An antibody Fv against a DUF7480 domain-containing protein

Target, a DUF7480 domain-containing protein from Enterobacteriaceae: MQFDETASVYSSGDDVCFSIASSDGYRLYDIAINLRGTPPKDKKFIFNPALIISDGRLCISPSFYRFADDGEFIVEYLLVSNTNKDDRVARKIVVGVGMKNKRAYNLQLTDREIARPYGELSPQ

Starting Fv: VH: QVQLQESGAGLVKPSETLSLTCGVAGGSISSDNWSWIRQPPGKGLEWIGEILQAQVANYNPSLKSRVTISVDTSKSQFSLKLSSVTAADTAVYYCARVENTEEKPQVIDYWGQGTLVTVSS VL: DIQMTQSPSILSASVGDRVTITCRASQSISNRLAWYQQKPGKAPTLVIYDASTLQSGVPSRFSGTESGTEFTLTISSLQPDDFATYYCQQSYDYPWTFGQGTKLEIK

This is the structural model for those sequences.
Amino acid sequence: MQFDETASVYSSGDDVCFSIASSDGYRLYDIAINLRGTPPKDKKFIFNPALIISDGRLCISPSFYRFADDGEFIVEYLLVSNTNKDDRVARKIVVGVGMKNKRAYNLQLTDREIARPYGELSPQ
Amino acid sequence: QVQLQESGAGLVKPSETLSLTCGVAGGSISSDNWSWIRQPPGKGLEWIGEILQAQVANYNPSLKSRVTISVDTSKSQFSLKLSSVTAADTAVYYCARVENTEEKPQVIDYWGQGTLVTVSS
Amino acid sequence: DIQMTQSPSILSASVGDRVTITCRASQSISNRLAWYQQKPGKAPTLVIYDASTLQSGVPSRFSGTESGTEFTLTISSLQPDDFATYYCQQSYDYPWTFGQGTKLEIK
């Protein structure tokens, strides 16, 4: 019953970072990083990843995952409340990540890639 | 074509808050990245920070305790506040767009004309 | 913080000269370097990004190169309009930092 959020992506050093609005009180429950177009049955998820949200940022070092240059990726992660275990307060974030000259930029997501409320624009 | 225009008081007293606004035309305030850069008279450029898609700001650590960048999407504006100013904060302040696309990832590509702020008793 | 050191601080040259301005990063920054031109009383304008990519509308006499942590801006045949101060800037890591500038003066 929950729509997906998205985030801006940027590079900091060799890290690929995501800006996350209203991140206080949440922790990362899982993350999936896959090439764009990966069938759902082939997607790889990492539960309880060793990643921390700091100052509204989630940064992924190349030692955790290497975003290949000229690649396109879909990054999906679930944020859960540190104090409230109710799944209805969990937040799913979906981000399109493009790489060019070793720098990350946002890809515009399609309706098949992100769940949006009725009436919101989607780039088909 | 993006157009940027700084506005705000040109004279600020020591210990007070410097406050500037940048009006944006020809861009999308909520989907682009925006930055403030300053240049003391006769000196070089200093990056103050940027705000990412109206959400989260990255600040120069030398200023982080005193600086806030924010967005007013209804007015197509973003703002700079710098608290507890001293004479060392006298500078021309520029607002700018940071493009983050396949063609120009994390590139400052448009600058406002700049506005001088003098910190003086 | 990544320090960007430009040389020379002041460069005097004649119209038609080939000039080169150098910028050295205090660590590897990949190709994440831009060059800006600033004329007196004006805002900086982008010349080169990604070390060597020419911004749209910039004359082809401008070019950029990199070798390790050293970056160059070259003007192959200096024109009167090129009188300005030039700054390099890294965008590899926060805070983004600028070189101290090179003032290009016409002899």

The site spans target strands and loops, including Ser8 to Asp14, Ser19, Asp55, Arg57 and Lys100 to Asn106. Binder residues are marked HC (heavy chain) or LC (light chain), unmarked residues are the target's, and numbering runs sequentially along each chain.

All structures and outcomes are computed, not measured, with each substitution's effect inferred from the modelled interface. Every step is compared with the reference, the best design so far.

Step 1. LC Tyr92, in CDR-L3, lies against Gly13, pairs with its backbone and hydrogen-bonds to Asp14. What does LC Tyr92Arg do?

Prediction: It ranks far worse. The variant cannot be placed reliably, so a need for the aromatic side chain is only an inference.

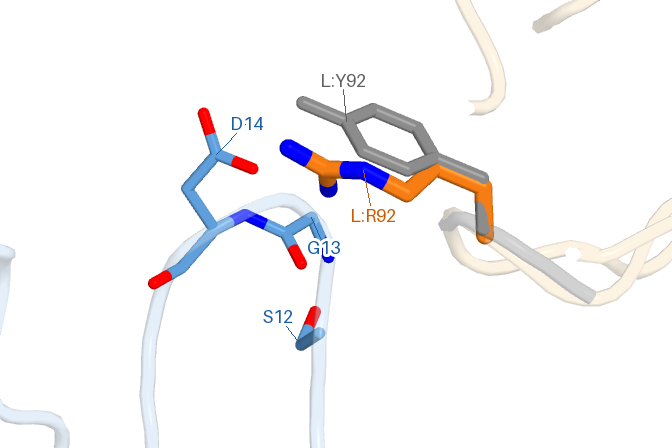
LC Tyr92Arg overlaid on the reference pose, with the old side chain gray, the new one orange and target Ser12, Gly13 and Asp14 blue. Only one of the repeated predictions is pictured each time, with dashes for its possible hydrogen bonds; the discussion ignores those that don't recur across predictions.

Step 2. Neighboring LC Ser91 hydrogen-bonds to Arg103. What if LC Ser91Met accompanies LC Tyr92Lys?

Prediction: The pair ranks worse. No dependable pose emerges, and the two effects cannot be separated.

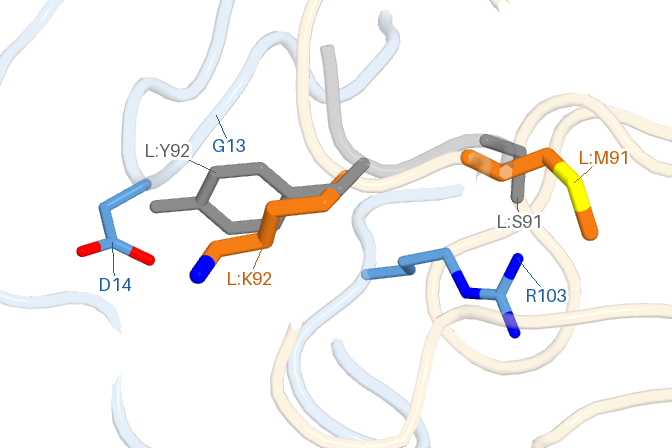
LC Ser91Met and LC Tyr92Lys overlaid on the reference pose near Gly13, Asp14 and Arg103.

Step 3. How does LC Tyr92His, a smaller ring beside Gly13 and Asp14, fare?

Prediction: It is predicted to diminish binding sharply, and its placement is uncertain. A ring alone seems insufficient; tyrosine's reach and hydroxyl may both matter.

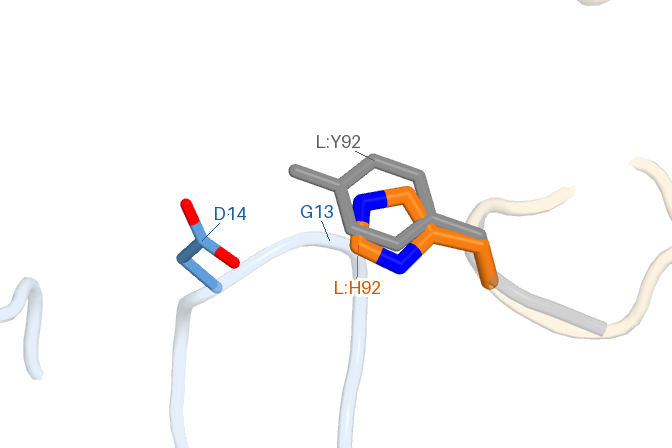
LC Tyr92His overlaid on the reference pose near Gly13 and Asp14.

Step 4. HC Val56, in CDR-H2, rests on Ser19 and Ile20. What follows from HC Val56Thr?

Prediction: The design ranks far worse, with no trustworthy pose. Threonine swaps a methyl for a hydroxyl at similar size, suggesting that this spot prefers nonpolar surface.

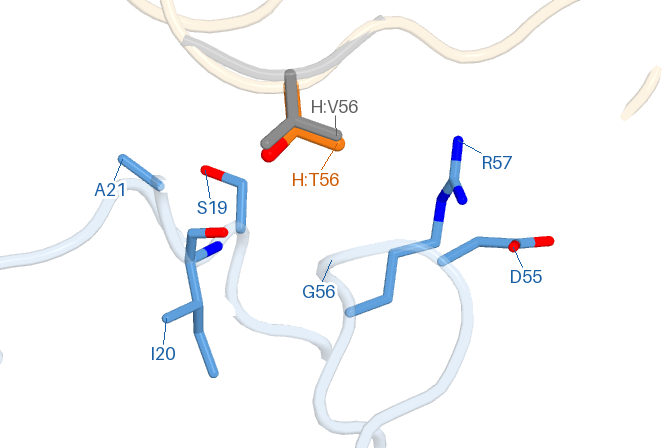
HC Val56Thr overlaid on the reference pose near Ser19, Ile20 and Ala21.

Step 5. LC Asp93, in CDR-L3, hydrogen-bonds to Ser12 and touches Gly13. What about LC Asp93Thr?

Prediction: This is predicted to diminish binding greatly. The geometry is unresolved, but a branched, neutral side chain may be a poor stand-in for the carboxylate.

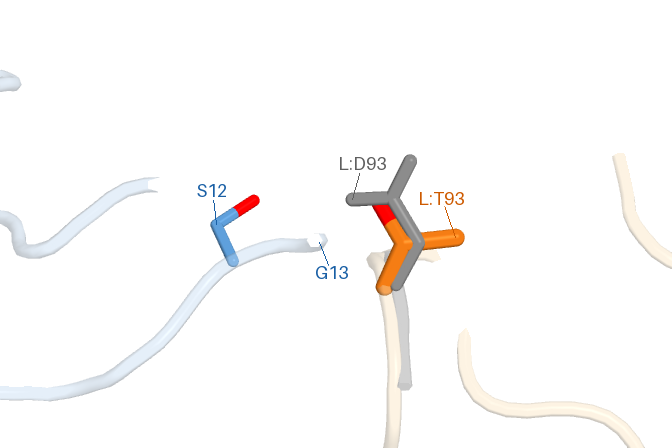
LC Asp93Thr overlaid on the reference pose near Ser12 and Gly13.

Step 6. LC Arg32, in CDR-L1, hydrogen-bonds to the backbones of Gly13 and Lys102 and lies against Arg103. What does LC Arg32Ser do?

Prediction: It ranks better and becomes the reference. Serine touches Arg103 and hydrogen-bonds to it. Relieving repulsion between two arginines probably outweighs the lost backbone bonds.

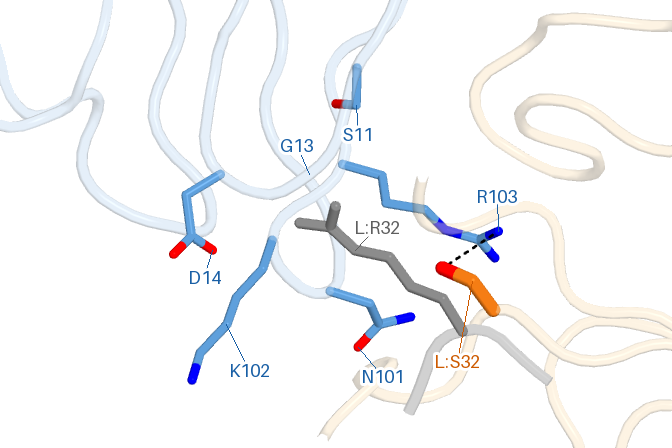
LC Arg32Ser near Gly13, Lys102 and Arg103.

Step 7. HC Asn58, in CDR-H2, hydrogen-bonds to Arg57, while HC Pro105, in CDR-H3, meets Arg103 through packing and a backbone hydrogen bond. How do HC Asn58Ile and HC Pro105Ile fare?

Prediction: Together they are predicted to boost binding, and both are carried forward. HC Ile58 lies against Tyr10 and Arg57. HC Ile105 keeps the Arg103 contacts and adds Lys100 and Tyr105. Covering aromatic rings and the carbon stems of basic residues plausibly helps, though neither substitution can be credited alone.

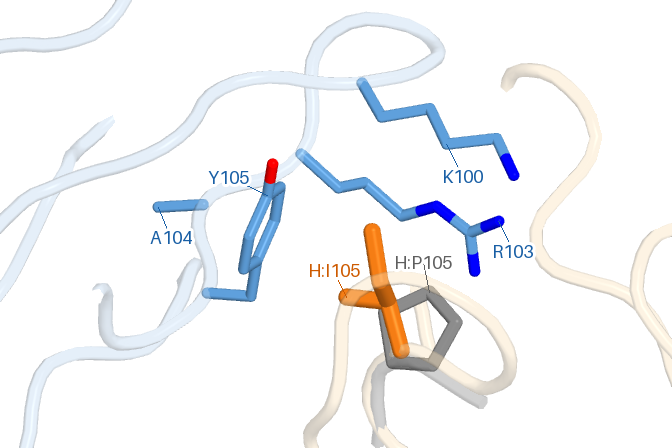
HC Pro105Ile near Lys100, Arg103 and Tyr105.

Step 8. LC Asp93 now also hydrogen-bonds to the Gly13 backbone, besides Ser12. What happens when LC Asp93Lys reverses its charge?

Prediction: The variant ranks far worse. Lysine touches both residues but bonds to neither, and the pose shifts, with HC contacts to Ser8, Val9 and Tyr105 lost. This target loop seems to prefer a short hydrogen-bond acceptor.

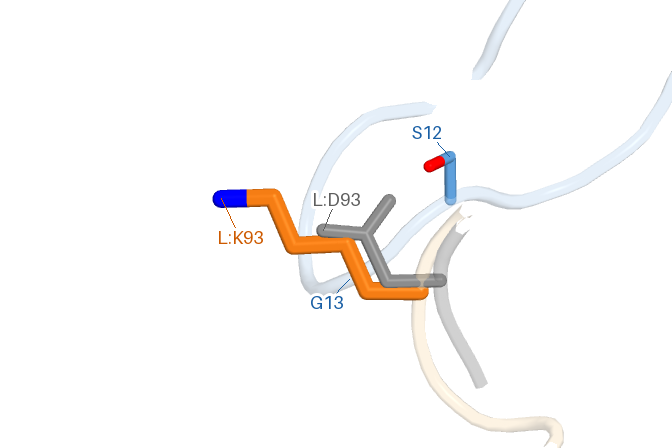
LC Asp93Lys near Ser12 and Gly13.

Step 9. And LC Asp93Ser, at the same contact with Ser12 and Gly13?

Prediction: Serine ranks worse. It only grazes both residues, apparently too short to replace aspartate, although the LC Tyr94 backbone gains a hydrogen bond to Ser12.

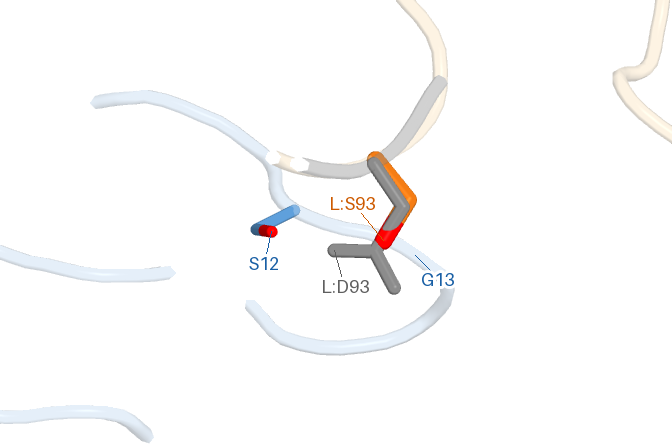
LC Asp93Ser near Ser12 and Gly13.

Step 10. HC Val56 rests on Ser19, and HC Ile105 on Lys100, Arg103 and Tyr105. What comes of HC Val56Ser with HC Ile105Trp?

Prediction: They are predicted to diminish binding strongly, leaving no reliable pose. A polar residue at HC 56 echoes step 4, but tryptophan's bulk could also contribute.

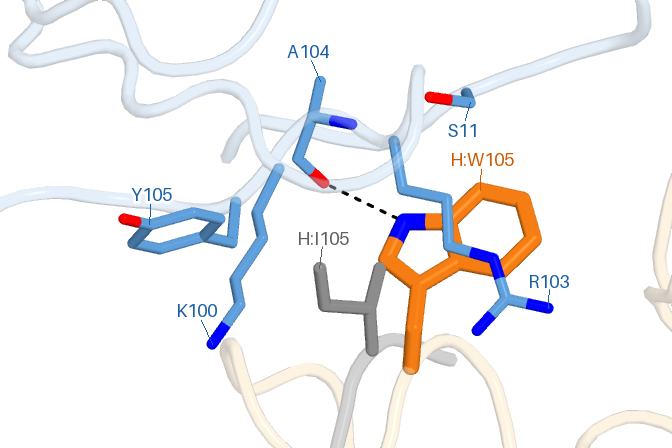
HC Ile105Trp near Lys100, Arg103 and Tyr105.

Step 11. LC Tyr92 still engages Gly13 and Asp14. What does LC Tyr92Leu do?

Prediction: It ranks far worse. Leucine leans on Arg103 instead, and LC Asp93 also loses hold of Gly13. Tyrosine may seat this stretch of CDR-L3 in a way no tested replacement can.

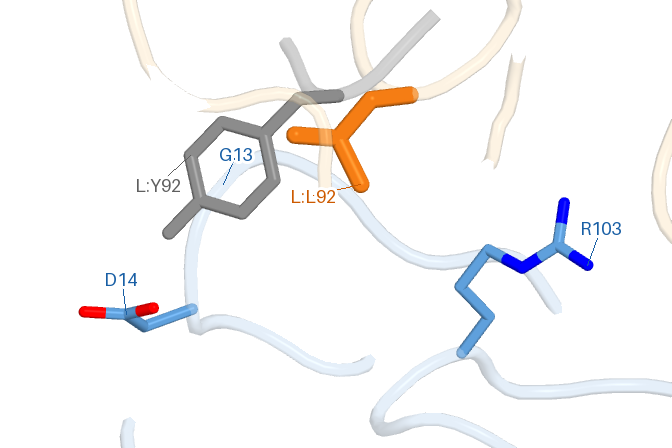
LC Tyr92Leu near Gly13, Asp14 and Arg103.

Step 12. HC Glu99, in CDR-H3, has no consistent target contact, and LC Asn31, in CDR-L1, hydrogen-bonds to Arg103. What about HC Glu99Pro with LC Asn31Ile?

Prediction: The pair ranks better and becomes the reference. LC Ile31 rests on Asn101, while the proline makes no lasting contact. HC Asn100 switches its hydrogen bonding from Val9 to Asn106, and LC Ser32 loses its bond to Arg103. New packing or a stiffer CDR-H3 could be responsible; the contacts do not settle it.

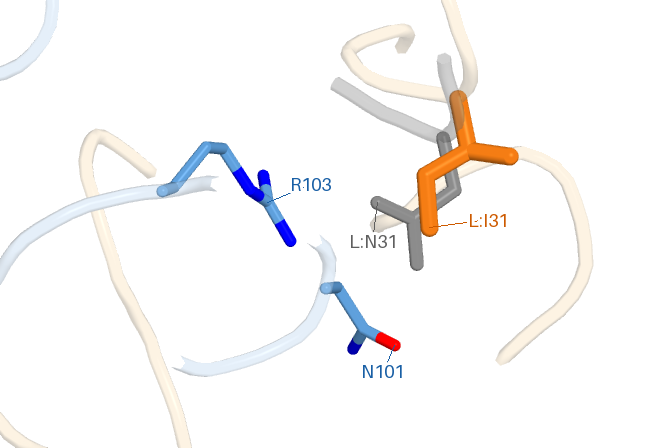
LC Asn31Ile near Asn101 and Arg103.

Step 13. HC Asn100, in CDR-H3, bonds to the side chain and backbone of Asn106, and LC Tyr94, in CDR-L3, covers Tyr10 and Ser12. How do HC Asn100Ala and LC Tyr94Ser fare?

Prediction: They rank far worse, and the pose is uncertain. Trimming both side chains probably removes too much contact, in unknown shares.

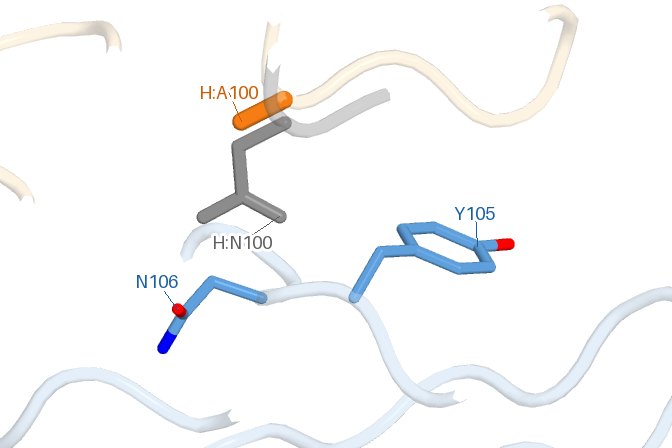
HC Asn100Ala overlaid on the reference pose near Tyr105 and Asn106.

Step 14. HC Gln53, in CDR-H2, hydrogen-bonds to Ser8. What if HC Gln53Ile comes with LC Tyr94Gln, beside Tyr10 and Ser12?

Prediction: The ranking is about the same, so the reference stays. HC Ile53 makes a backbone hydrogen bond to Ser8. LC Gln94 still touches Tyr10 and bonds to Ser12 and the Ser11 backbone, perhaps compensating for the missing ring.

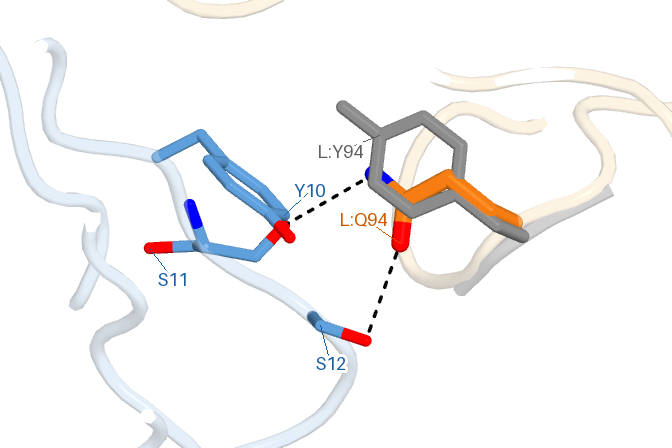
LC Tyr94Gln near Tyr10, Ser11 and Ser12.

Step 15. HC Ile58 contacts Tyr10 and Arg57, and LC Asp93 contacts Ser12 and Gly13. What follows from HC Ile58Thr plus LC Asp93Ser?

Prediction: The combination is predicted to diminish binding. Threonine hydrogen-bonds to Arg57 but gives up Tyr10, and serine again scarcely reaches its partners. Given step 9, serine alone might explain the result.

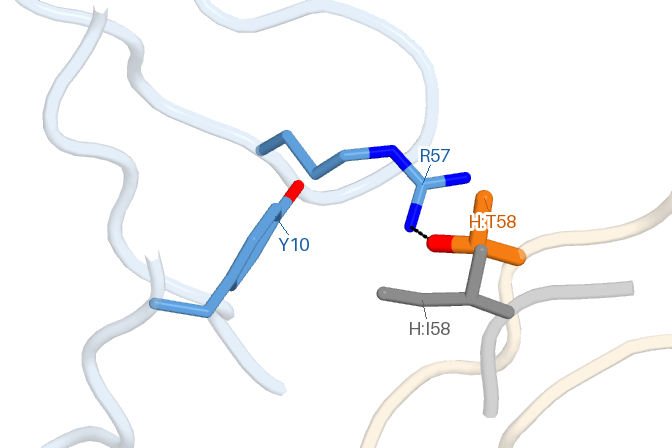
HC Ile58Thr near Tyr10 and Arg57.

Step 16. HC Asn100 bonds to Asn106, and adjacent HC Thr101 brushes Tyr105. What do HC Asn100Leu and HC Thr101Ser do?

Prediction: Expected binding is essentially unchanged, and neither is kept. Leucine just skims Ser8, and serine has no regular partner. The Asn106 bonds appear dispensable here, possibly offset by rearranged CDR-H2 packing around Ser19, Ala21 and Gly56.

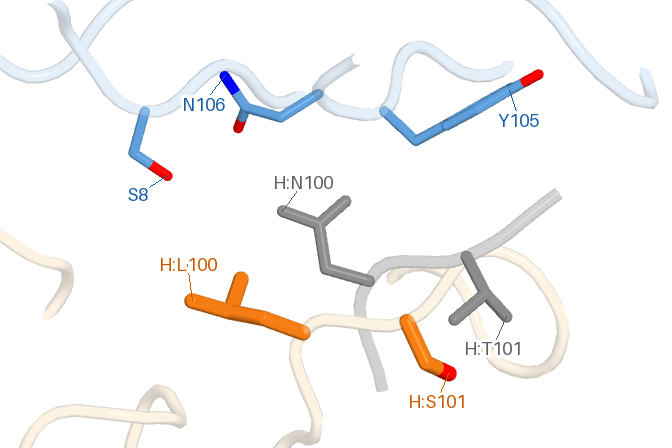
HC Asn100Leu and HC Thr101Ser near Ser8, Tyr105 and Asn106.

The best design is that of step 12, which ranks far better than the start and has a confidently predicted interface. It carries HC Asn58Ile, HC Glu99Pro, HC Pro105Ile, LC Asn31Ile and LC Arg32Ser.

Final Fv: VH: QVQLQESGAGLVKPSETLSLTCGVAGGSISSDNWSWIRQPPGKGLEWIGEILQAQVAIYNPSLKSRVTISVDTSKSQFSLKLSSVTAADTAVYYCARVPNTEEKIQVIDYWGQGTLVTVSS VL: DIQMTQSPSILSASVGDRVTITCRASQSISISLAWYQQKPGKAPTLVIYDASTLQSGVPSRFSGTESGTEFTLTISSLQPDDFATYYCQQSYDYPWTFGQGTKLEIK

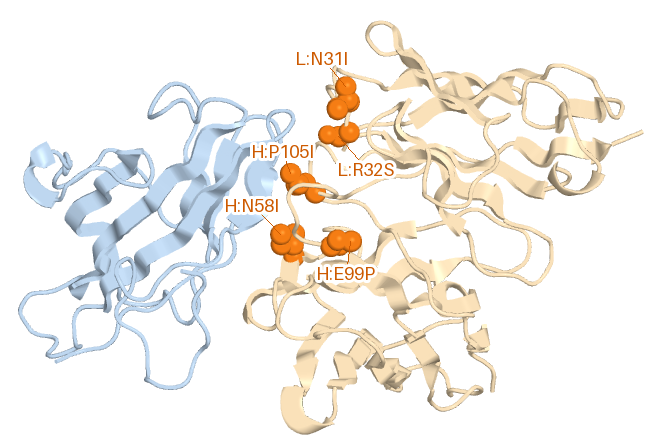
The final complex, with the target pale blue, the binder pale orange and side chains that differ from the start as orange spheres.

What does this target want from a binder? The predictions favor tyrosine at LC 92 and aspartate at LC 93 to hydrogen-bond with Ser12 to Asp14, and nonpolar valine at HC 56 against Ser19. Near Arg103, which forms a salt bridge with the untested LC Asp50, they favor small, neutral serine at LC 32. They also favor isoleucines at HC 58, over Tyr10 and Arg57, and HC 105, over Arg103 and Tyr105, as well as LC Ile31 with HC Pro99, though these gains are seen only in pairs.

HC 53, HC 100, HC 101 and LC 94 tolerate certain paired substitutions. The predictions argue against arginine at LC 32, replacing LC Tyr92 or LC Asp93, a hydroxyl at HC 56, and shrinking HC 100 and LC 94 together.